# A nanobody interface on a conifer catechol O-methyltransferase

The target is a catechol O-methyltransferase from Pinidae, possibly a single domain of the protein.

Target sequence: MFPQILSRLWSYFVFLCSKKARLTGQSPDGREIALLQYVLKNAEKGNAEAVLGAIDDYTRRVWLMNIGKEAGSILESAVQRCNPRLALELGTYCGYSAIKIASKMAKPESKLISLEMNPANCNVAKAMKEHAGHATKVEIVEGTLSDSLEELCEILEDEGVPYFDFIFMDHSKQSYLSDFMLLKERGMIGKGTVIVANNVGMDFFNYLRINLEELETEEHKCSAEYLSLLPSTVTVSTYKADLPIFIST

The site includes two helical stretches of the target, one bearing Glu150 and Glu157, the other Glu185 and Arg186. Nonpolar surface comes from the loop at Gly160 to Pro162 and the segment from Leu243 to Ile247. The binder is a 124-residue nanobody.

Starting design: QVQLQESGGGLVQPGGSLRLSCAASGFFQQNYIMSWVRQAPGEGREWVSDITPFGLGAFYADSVKGRFTIARDNVKNTLYLLMDSLKSDDTAVYYCARSKLSKPSSDLRDLDHWGQGTQVTVSS

This is the structural model for those sequences.
Amino acid sequence: MFPQILSRLWSYFVFLCSKKARLTGQSPDGREIALLQYVLKNAEKGNAEAVLGAIDDYTRRVWLMNIGKEAGSILESAVQRCNPRLALELGTYCGYSAIKIASKMAKPESKLISLEMNPANCNVAKAMKEHAGHATKVEIVEGTLSDSLEELCEILEDEGVPYFDFIFMDHSKQSYLSDFMLLKERGMIGKGTVIVANNVGMDFFNYLRINLEELETEEHKCSAEYLSLLPSTVTVSTYKADLPIFIST
Amino acid sequence: QVQLQESGGGLVQPGGSLRLSCAASGFFQQNYIMSWVRQAPGEGREWVSDITPFGLGAFYADSVKGRFTIARDNVKNTLYLLMDSLKSDDTAVYYCARSKLSKPSSDLRDLDHWGQGTQVTVSS
């Protein structure tokens, strides 16, 4: 236990000291590929709980950018309450939260679309979701939100829905507000859409607190976890505004 | 399959009014820039108006500004063109069209799906 804690602290320090890793989402020591190899060896194929458990076991020794335990429970509860048909995730990384979301989506033809800008992380996440038994339920799209808007329109068209029921934001927190605006401007958020923002940044947090007629927001303070020395806030928001019938000026 | 179907055209006297409708099926028009384009007899197609997704803006050709109003109903998945103070040179087939672009353009090459058109005739 004590050597694992020291190993995890060191791996977190290595991540913090790498500007390239923080910008690209790829750690300098190949930990994302090593995680995949560990999961493939130690989790039964098709068993999502086993995959999540293997990831949790690996993270006792190696810090990863995965959602924490407390924030993860808030996310899973929000997915269950929403019971979404079509969900969007911004920030796939290795696919840990994507598997958590997909495993809680109860509707028979429900789908999660997960965006990841880093190609190496996309490859890891594709293998991870396949091993978890979510090959068809989770679709990984390479790109930022702004790169992917046309592809998302085509996906909505194919799925026969005009907007996402559920959105999880777990990418760069500086982008949450601008990406929320892009989704809204493209008509991809509608009345009843649930938006979960992990480790919410101040701009989006202020927006949520000011715009109470547009969004109803639950604020969940997550206590500092062992290797995350600062408390964070997860927001669970429900979009309340109707889409306008537009008359031009 | 993407389909656009215009209706509401007809014969009207100068100074009259018409409302054109465009029913969309196979897609949700709220996610797209939608356009009205017209074609007068013996002439090329002329852009008339655009409306942005979510209704953040509407844009008009100078020839119709102040007389025409573009609108949409996201519940009915229907685009409208409200035409007032009609003139004889507004006589044309009016087309509804969809754009994949993220911002408005008067370039007709950016429109990927077209309706069949509805005839508007303004004559005394």

Both chains are numbered sequentially, without an antibody numbering scheme, and every swap is in the binder. All structures and binding effects described here are computed rather than measured.

## CDR1 and CDR2 across the site

Trial 1 puts glutamine in place of Tyr32 and lysine in place of Gly57. Predicted affinity is reduced relative to the starting design. Tyr32 hydrogen-bonds to the target's Glu157, while Gly57 has no consistent partner. The variant cannot be placed reliably on the target, so the cause is uncertain: glutamine may be a poor substitute for the tyrosine, or CDR2 may need glycine's flexibility.

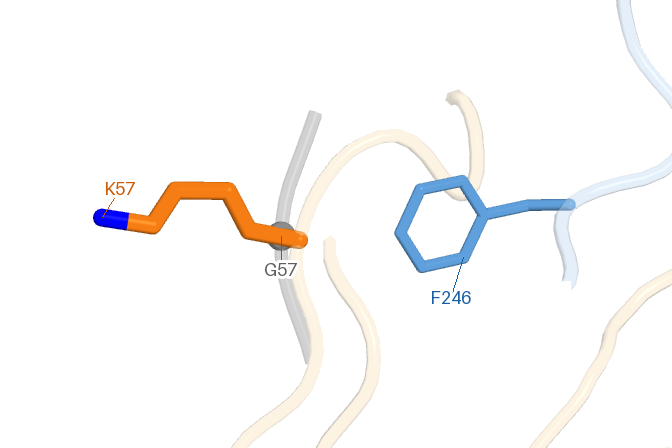
Lysine (orange) in place of Gly57 (gray), overlaid on the earlier design's pose, with the target's Phe246 (blue). Here and below, any dashes link polar atoms that lie close in one sampled model; a bond that most other predictions lack is treated as absent in the text.

Trial 2 has leucine in place of both Phe27 and Phe28, and histidine in place of Phe54. The expected effect is weaker binding, so the starting design stays. There, Phe27 rests against the target's Glu157, Phe28 against its Gly160 to Pro162 loop, and Phe54 against its Lys184, Glu185, Leu243 and Pro244. Reduced nonpolar packing could explain the drop, but the variant gives no dependable structure to check.

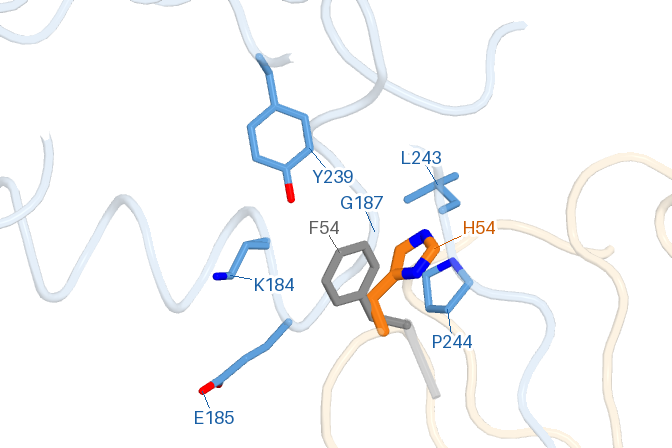
Histidine in place of Phe54, overlaid on the earlier pose, with target residues including Lys184, Glu185, Leu243 and Pro244.

Trial 3 puts tyrosine in place of Phe27 and serine in place of Phe54. Put simply, the pair is predicted to make the binder stick more tightly, and this becomes the best design so far. Tyr27 lies against the target's Glu157 as phenylalanine does. Ser54 trades broad packing for side-chain and backbone hydrogen bonds with the target's Glu185, which also gains a bond from the binder's Thr52. The binder's Gln30 shifts from target Pro162 to Leu243, and its Val75 meets target Ile245. A small residue plausibly lets CDR2 settle around the glutamate, though neither swap is tested separately.

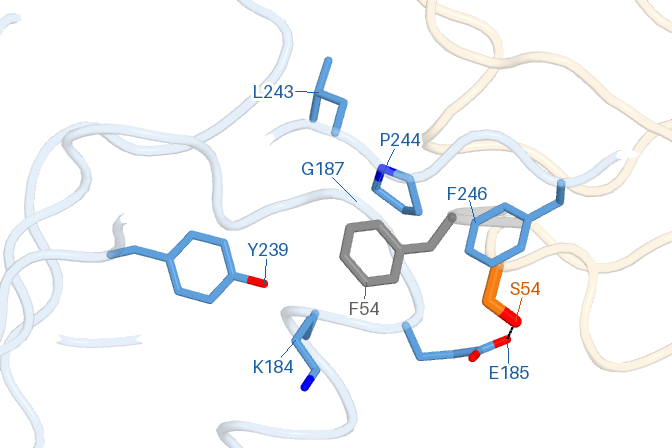
Serine in place of Phe54, with target residues including Lys184, Glu185, Leu243 and Pro244.

## CDR3 and its neighbouring loops at Glu157 and Glu185 of the target

Trial 4 puts histidine in place of Arg98. Taken alone, this swap is predicted to leave the binder far less tightly bound than the best design so far. Arg98 forms a salt bridge with the target's Glu157. Histidine is shorter and mostly uncharged, so it probably cannot sustain that pairing, although the variant's binding position is unresolved.

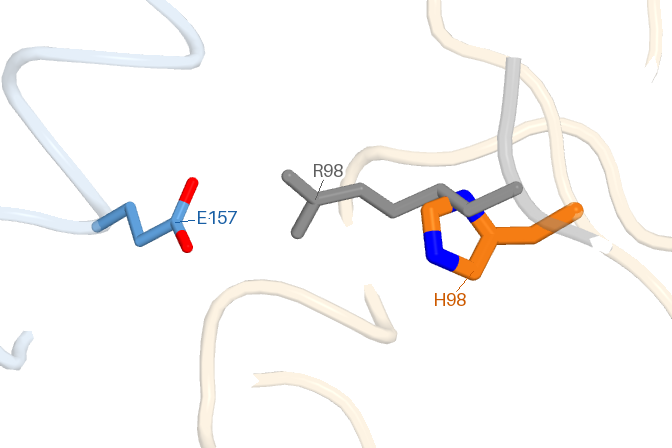
Histidine in place of Arg98, with the target's Glu157.

Trial 5 evaluates histidine in place of Pro53 and phenylalanine in place of Ser54. In the model, this binder binds more weakly than the best design so far. The swaps remove a proline that sits against the target's Arg186 and a serine that bonds to its Glu185. No trustworthy arrangement emerges, but two bulky rings may fit this turn poorly.

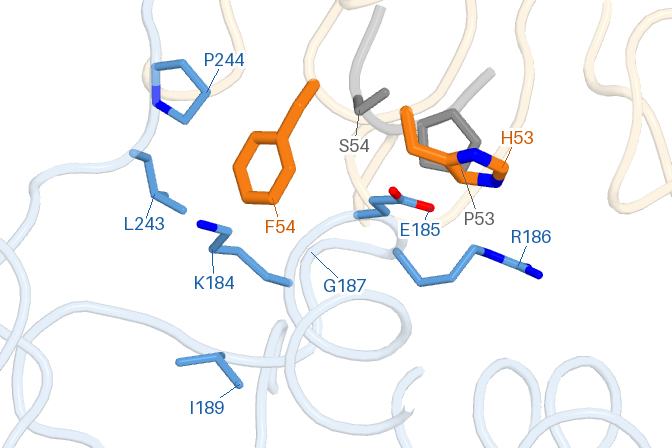
Histidine in place of Pro53 and phenylalanine in place of Ser54, with target residues including Glu185, Arg186 and Leu243.

Trial 6 has asparagine in place of Leu56 and glycine in place of Arg98. Computed affinity is greatly reduced. Leu56 only grazes the target's Phe246, whereas Arg98 pairs with its Glu157. The new contacts cannot be read with confidence. Trial 4 makes the missing arginine the stronger suspect, without clearing the asparagine.

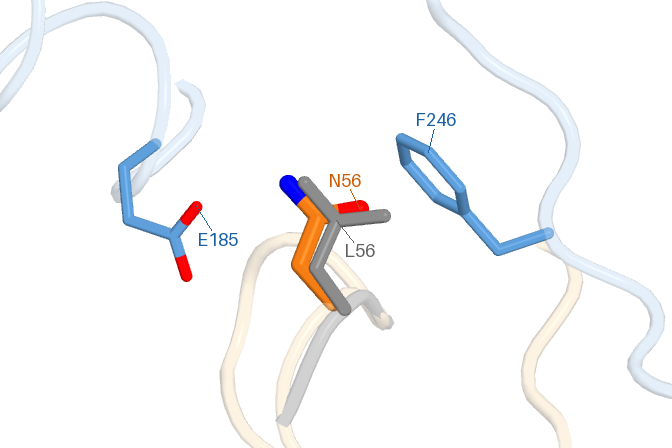
Asparagine in place of Leu56, overlaid on the earlier pose, with the target's Glu185 and Phe246.

Trial 7 combines proline in place of Phe28, phenylalanine in place of Tyr32 and arginine in place of Ser54. The predicted effect is weaker binding, so the trial 3 design stays. Pro28 keeps the target's Pro162 but loses its Val161. Phe32 still touches target Cys153 but lacks the hydroxyl that bonds to Glu157. Arg54 lies against target Glu185 and Leu243 without serine's hydrogen bonds.

The binder also loses the bonds from Thr52 to target Glu185 and from Asn31 to target Pro162. New bonds from its Tyr27 to the target backbone at Leu156 and Glu157 apparently do not compensate.

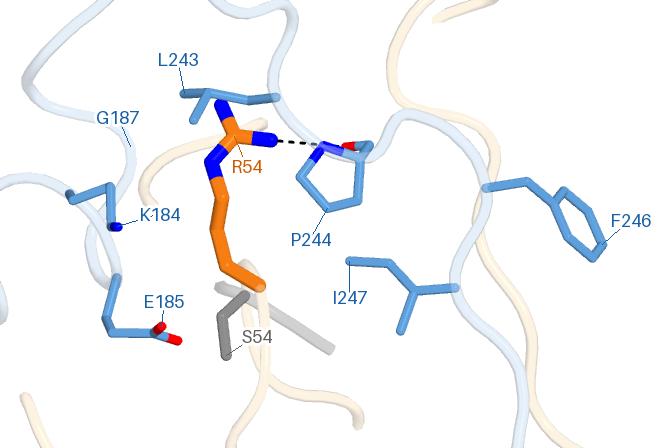
Arginine in place of Ser54, with target residues including Glu185, Leu243 and Phe246.

## Around Glu185 and Arg186 of the target

Trial 8 puts serine in place of Leu56. In short, the modelled binder sticks more tightly, and the swap is carried forward. A marginal contact with the target's Phe246 gives way to a hydrogen bond with its Glu185. The binder's Gln30 regains target Pro162, while its Val75 leaves target Ile245. The gain belongs to this single swap, probably because a small hydroxyl suits the nearby carboxylate better than leucine does.

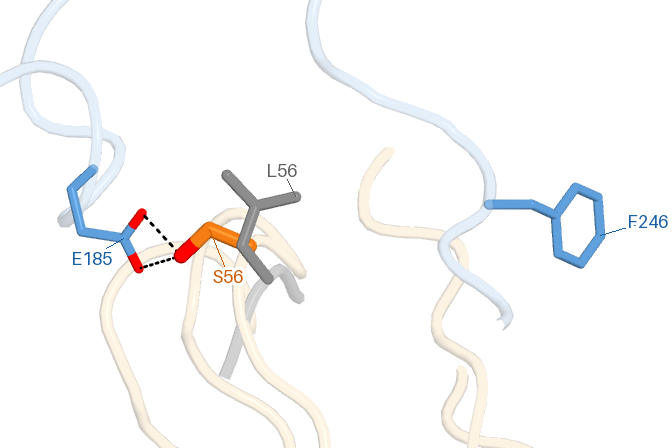
Serine in place of Leu56, with the target's Glu185 and Phe246.

Trial 9 has valine in place of Asn31, methionine in place of Ile51 and lysine in place of Thr52. Taken as a whole, the variant is expected to bind far less tightly than the best design so far. Asn31 hydrogen-bonds to the target backbone at Pro162, Arg186 and Gly187, which valine's side chain cannot do. Thr52 bonds to target Glu185, and Ile51 only brushes target Ile247. Lysine may be too long here despite its complementary charge, but with no reliable placement the effects cannot be separated.

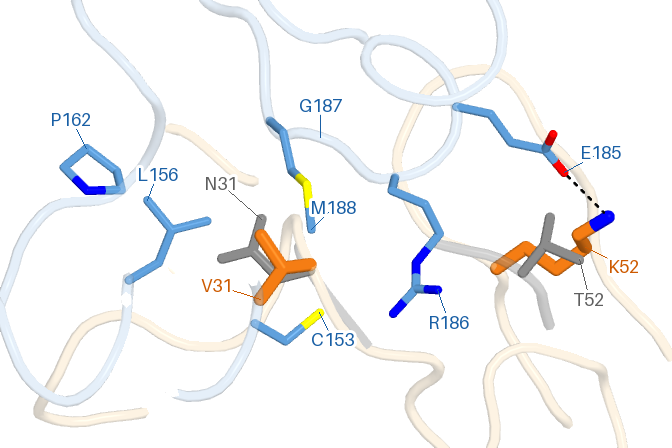
Valine in place of Asn31 and lysine in place of Thr52, with target residues including Pro162, Glu185, Arg186 and Gly187.

Trial 10 evaluates phenylalanine in place of Tyr27, phenylalanine in place of Gln29 and threonine in place of Leu101. This binder is predicted to bind more strongly than the best design so far, and all three swaps are kept. Their own contacts do not explain why. Phe27 loosens its contact with target Glu157, Phe29 has no steady partner, and Thr101 only skims target Glu150 and Arg186, losing a backbone bond to the latter.

The benefit may be indirect, since the binder's Phe28 now packs against target Leu156 and Glu157 and bonds to that glutamate through its backbone. The binder's Arg98 loses its salt bridge, so that pairing is dispensable in this arrangement.

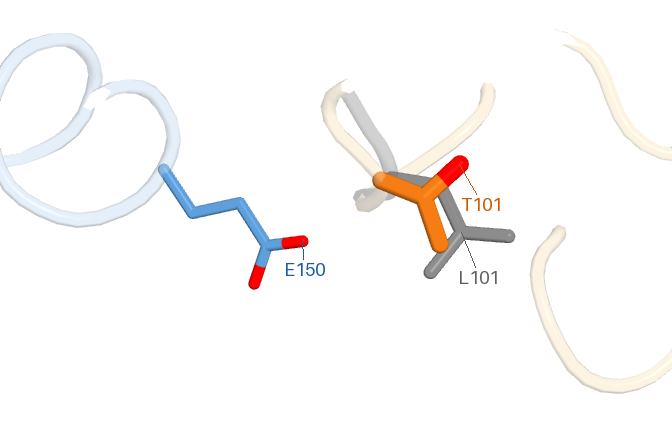
Threonine in place of Leu101, with the target's Glu150.

Trial 11 puts tryptophan in place of Asn31 and arginine in place of Ser56. Predicted affinity falls sharply. Both original residues are compact hydrogen-bond donors, Asn31 to the target's backbone and Ser56 to its Glu185. The larger replacements may not fit, although the variant yields no credible complex to confirm crowding.

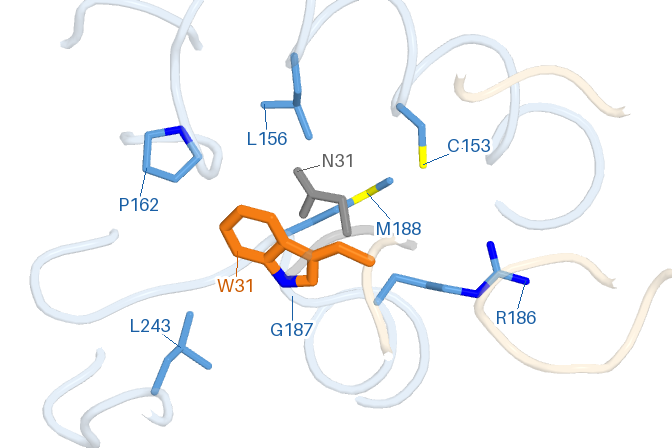
Tryptophan in place of Asn31, with target residues including Pro162, Arg186, Gly187 and Met188.

Trial 12 has glycine in place of Ser54 and lysine in place of Thr101. The expected effect is stronger binding, and both swaps are carried forward. Gly54 keeps the backbone hydrogen bonds to the target's Glu185, suggesting that small size matters more here than serine's hydroxyl. Lys101, like threonine, scarcely reaches target Glu150 and Arg186, and forms no salt bridge. Its neighbour Ser102, however, gains packing and a hydrogen bond with target Glu150. Either swap could be responsible.

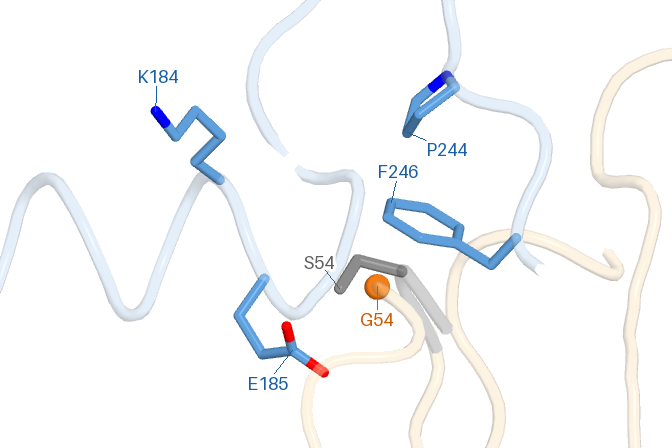
Glycine in place of Ser54, with the target's Lys184, Glu185, Pro244 and Phe246.

## CDR1 against Leu156 to Pro162 of the target

Trial 13 puts tryptophan in place of Phe28. Put simply, the binder is predicted to stick about as tightly as before, and phenylalanine stays. Both rings cover the target's Leu156, Glu157 and Gly160 to Pro162. Tryptophan adds hydrogen bonds to the target backbone at Leu156 and Val161, while the binder's Gln30 loses contact with target Pro162. These changes may offset each other.

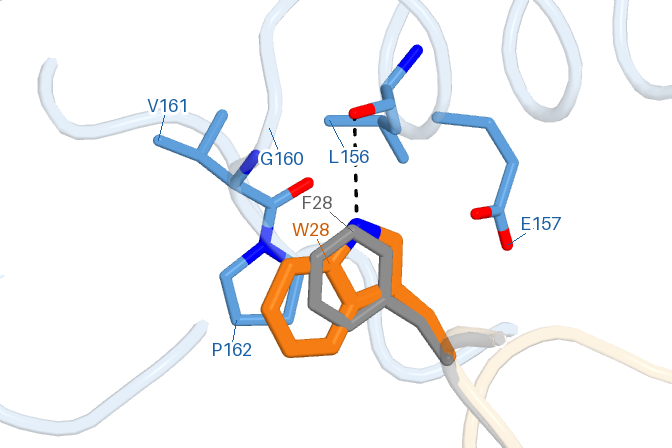
Tryptophan in place of Phe28, with the target's Leu156, Glu157, Gly160, Val161 and Pro162.

Trial 14 has tyrosine in place of Phe28 and asparagine in place of Thr52. Taken together, the swaps are predicted to leave the binder far less tightly bound than the best design so far. Tyr28 preserves the ring's contacts and adds bonds to the target backbone at Gly160 and Val161. Asn52 loses threonine's hydrogen bond to target Glu185. Elsewhere in the binder, Ser102 leaves target Glu150 and Gln30 leaves target Pro162, while Tyr32 gains target Cys153. Since position 28 tolerates tryptophan, Asn52 is the likelier cause, though it is not isolated.

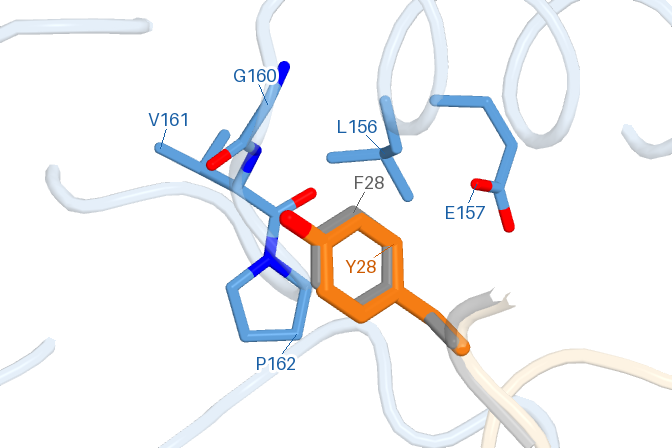
Tyrosine in place of Phe28, with the target's Leu156, Glu157, Gly160, Val161 and Pro162.

## The whole interface

The best design overall comes from trial 12, with far better predicted binding than the start. It carries phenylalanine in place of Gln29, glycine in place of Phe54, serine in place of Leu56 and lysine in place of Leu101.

Final design: QVQLQESGGGLVQPGGSLRLSCAASGFFFQNYIMSWVRQAPGEGREWVSDITPGGSGAFYADSVKGRFTIARDNVKNTLYLLMDSLKSDDTAVYYCARSKKSKPSSDLRDLDHWGQGTQVTVSS

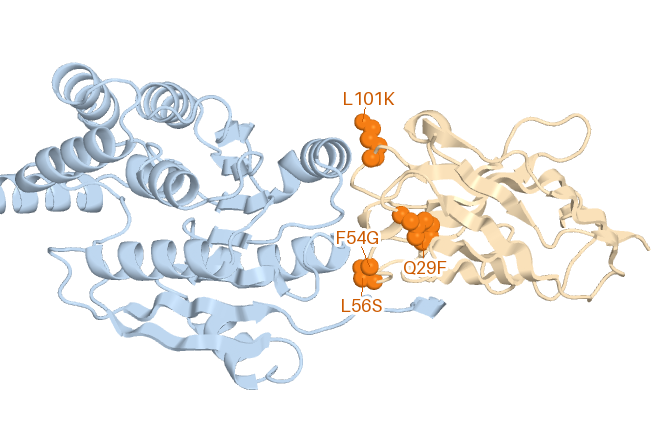
The final complex, with the target in pale blue, the binder in pale orange and side chains that differ from the start as orange spheres.

In CDR1, the predictions favor phenylalanine or tryptophan at position 28 to cover the target's Leu156 to Pro162 surface. They also favor Gln30 and Asn31 for bonding to the target backbone, and Tyr32 for its hydroxyl at target Glu157. In CDR2, they favor compact residues around target Glu185: hydroxyls at 52 and 56 and glycine or serine at 54, with Pro53 against target Arg186. In CDR3, Ser102 engages target Glu150, and Arg98 is worth retaining because both variants lacking it fare far worse, even though its salt bridge later disappears.

The predictions disfavor bulk at binder positions 52 to 54 and 56, replacing Asn31, and removing the aromatic ring at 28. Most of these cautions rest on combined swaps, so they are less certain for any single position.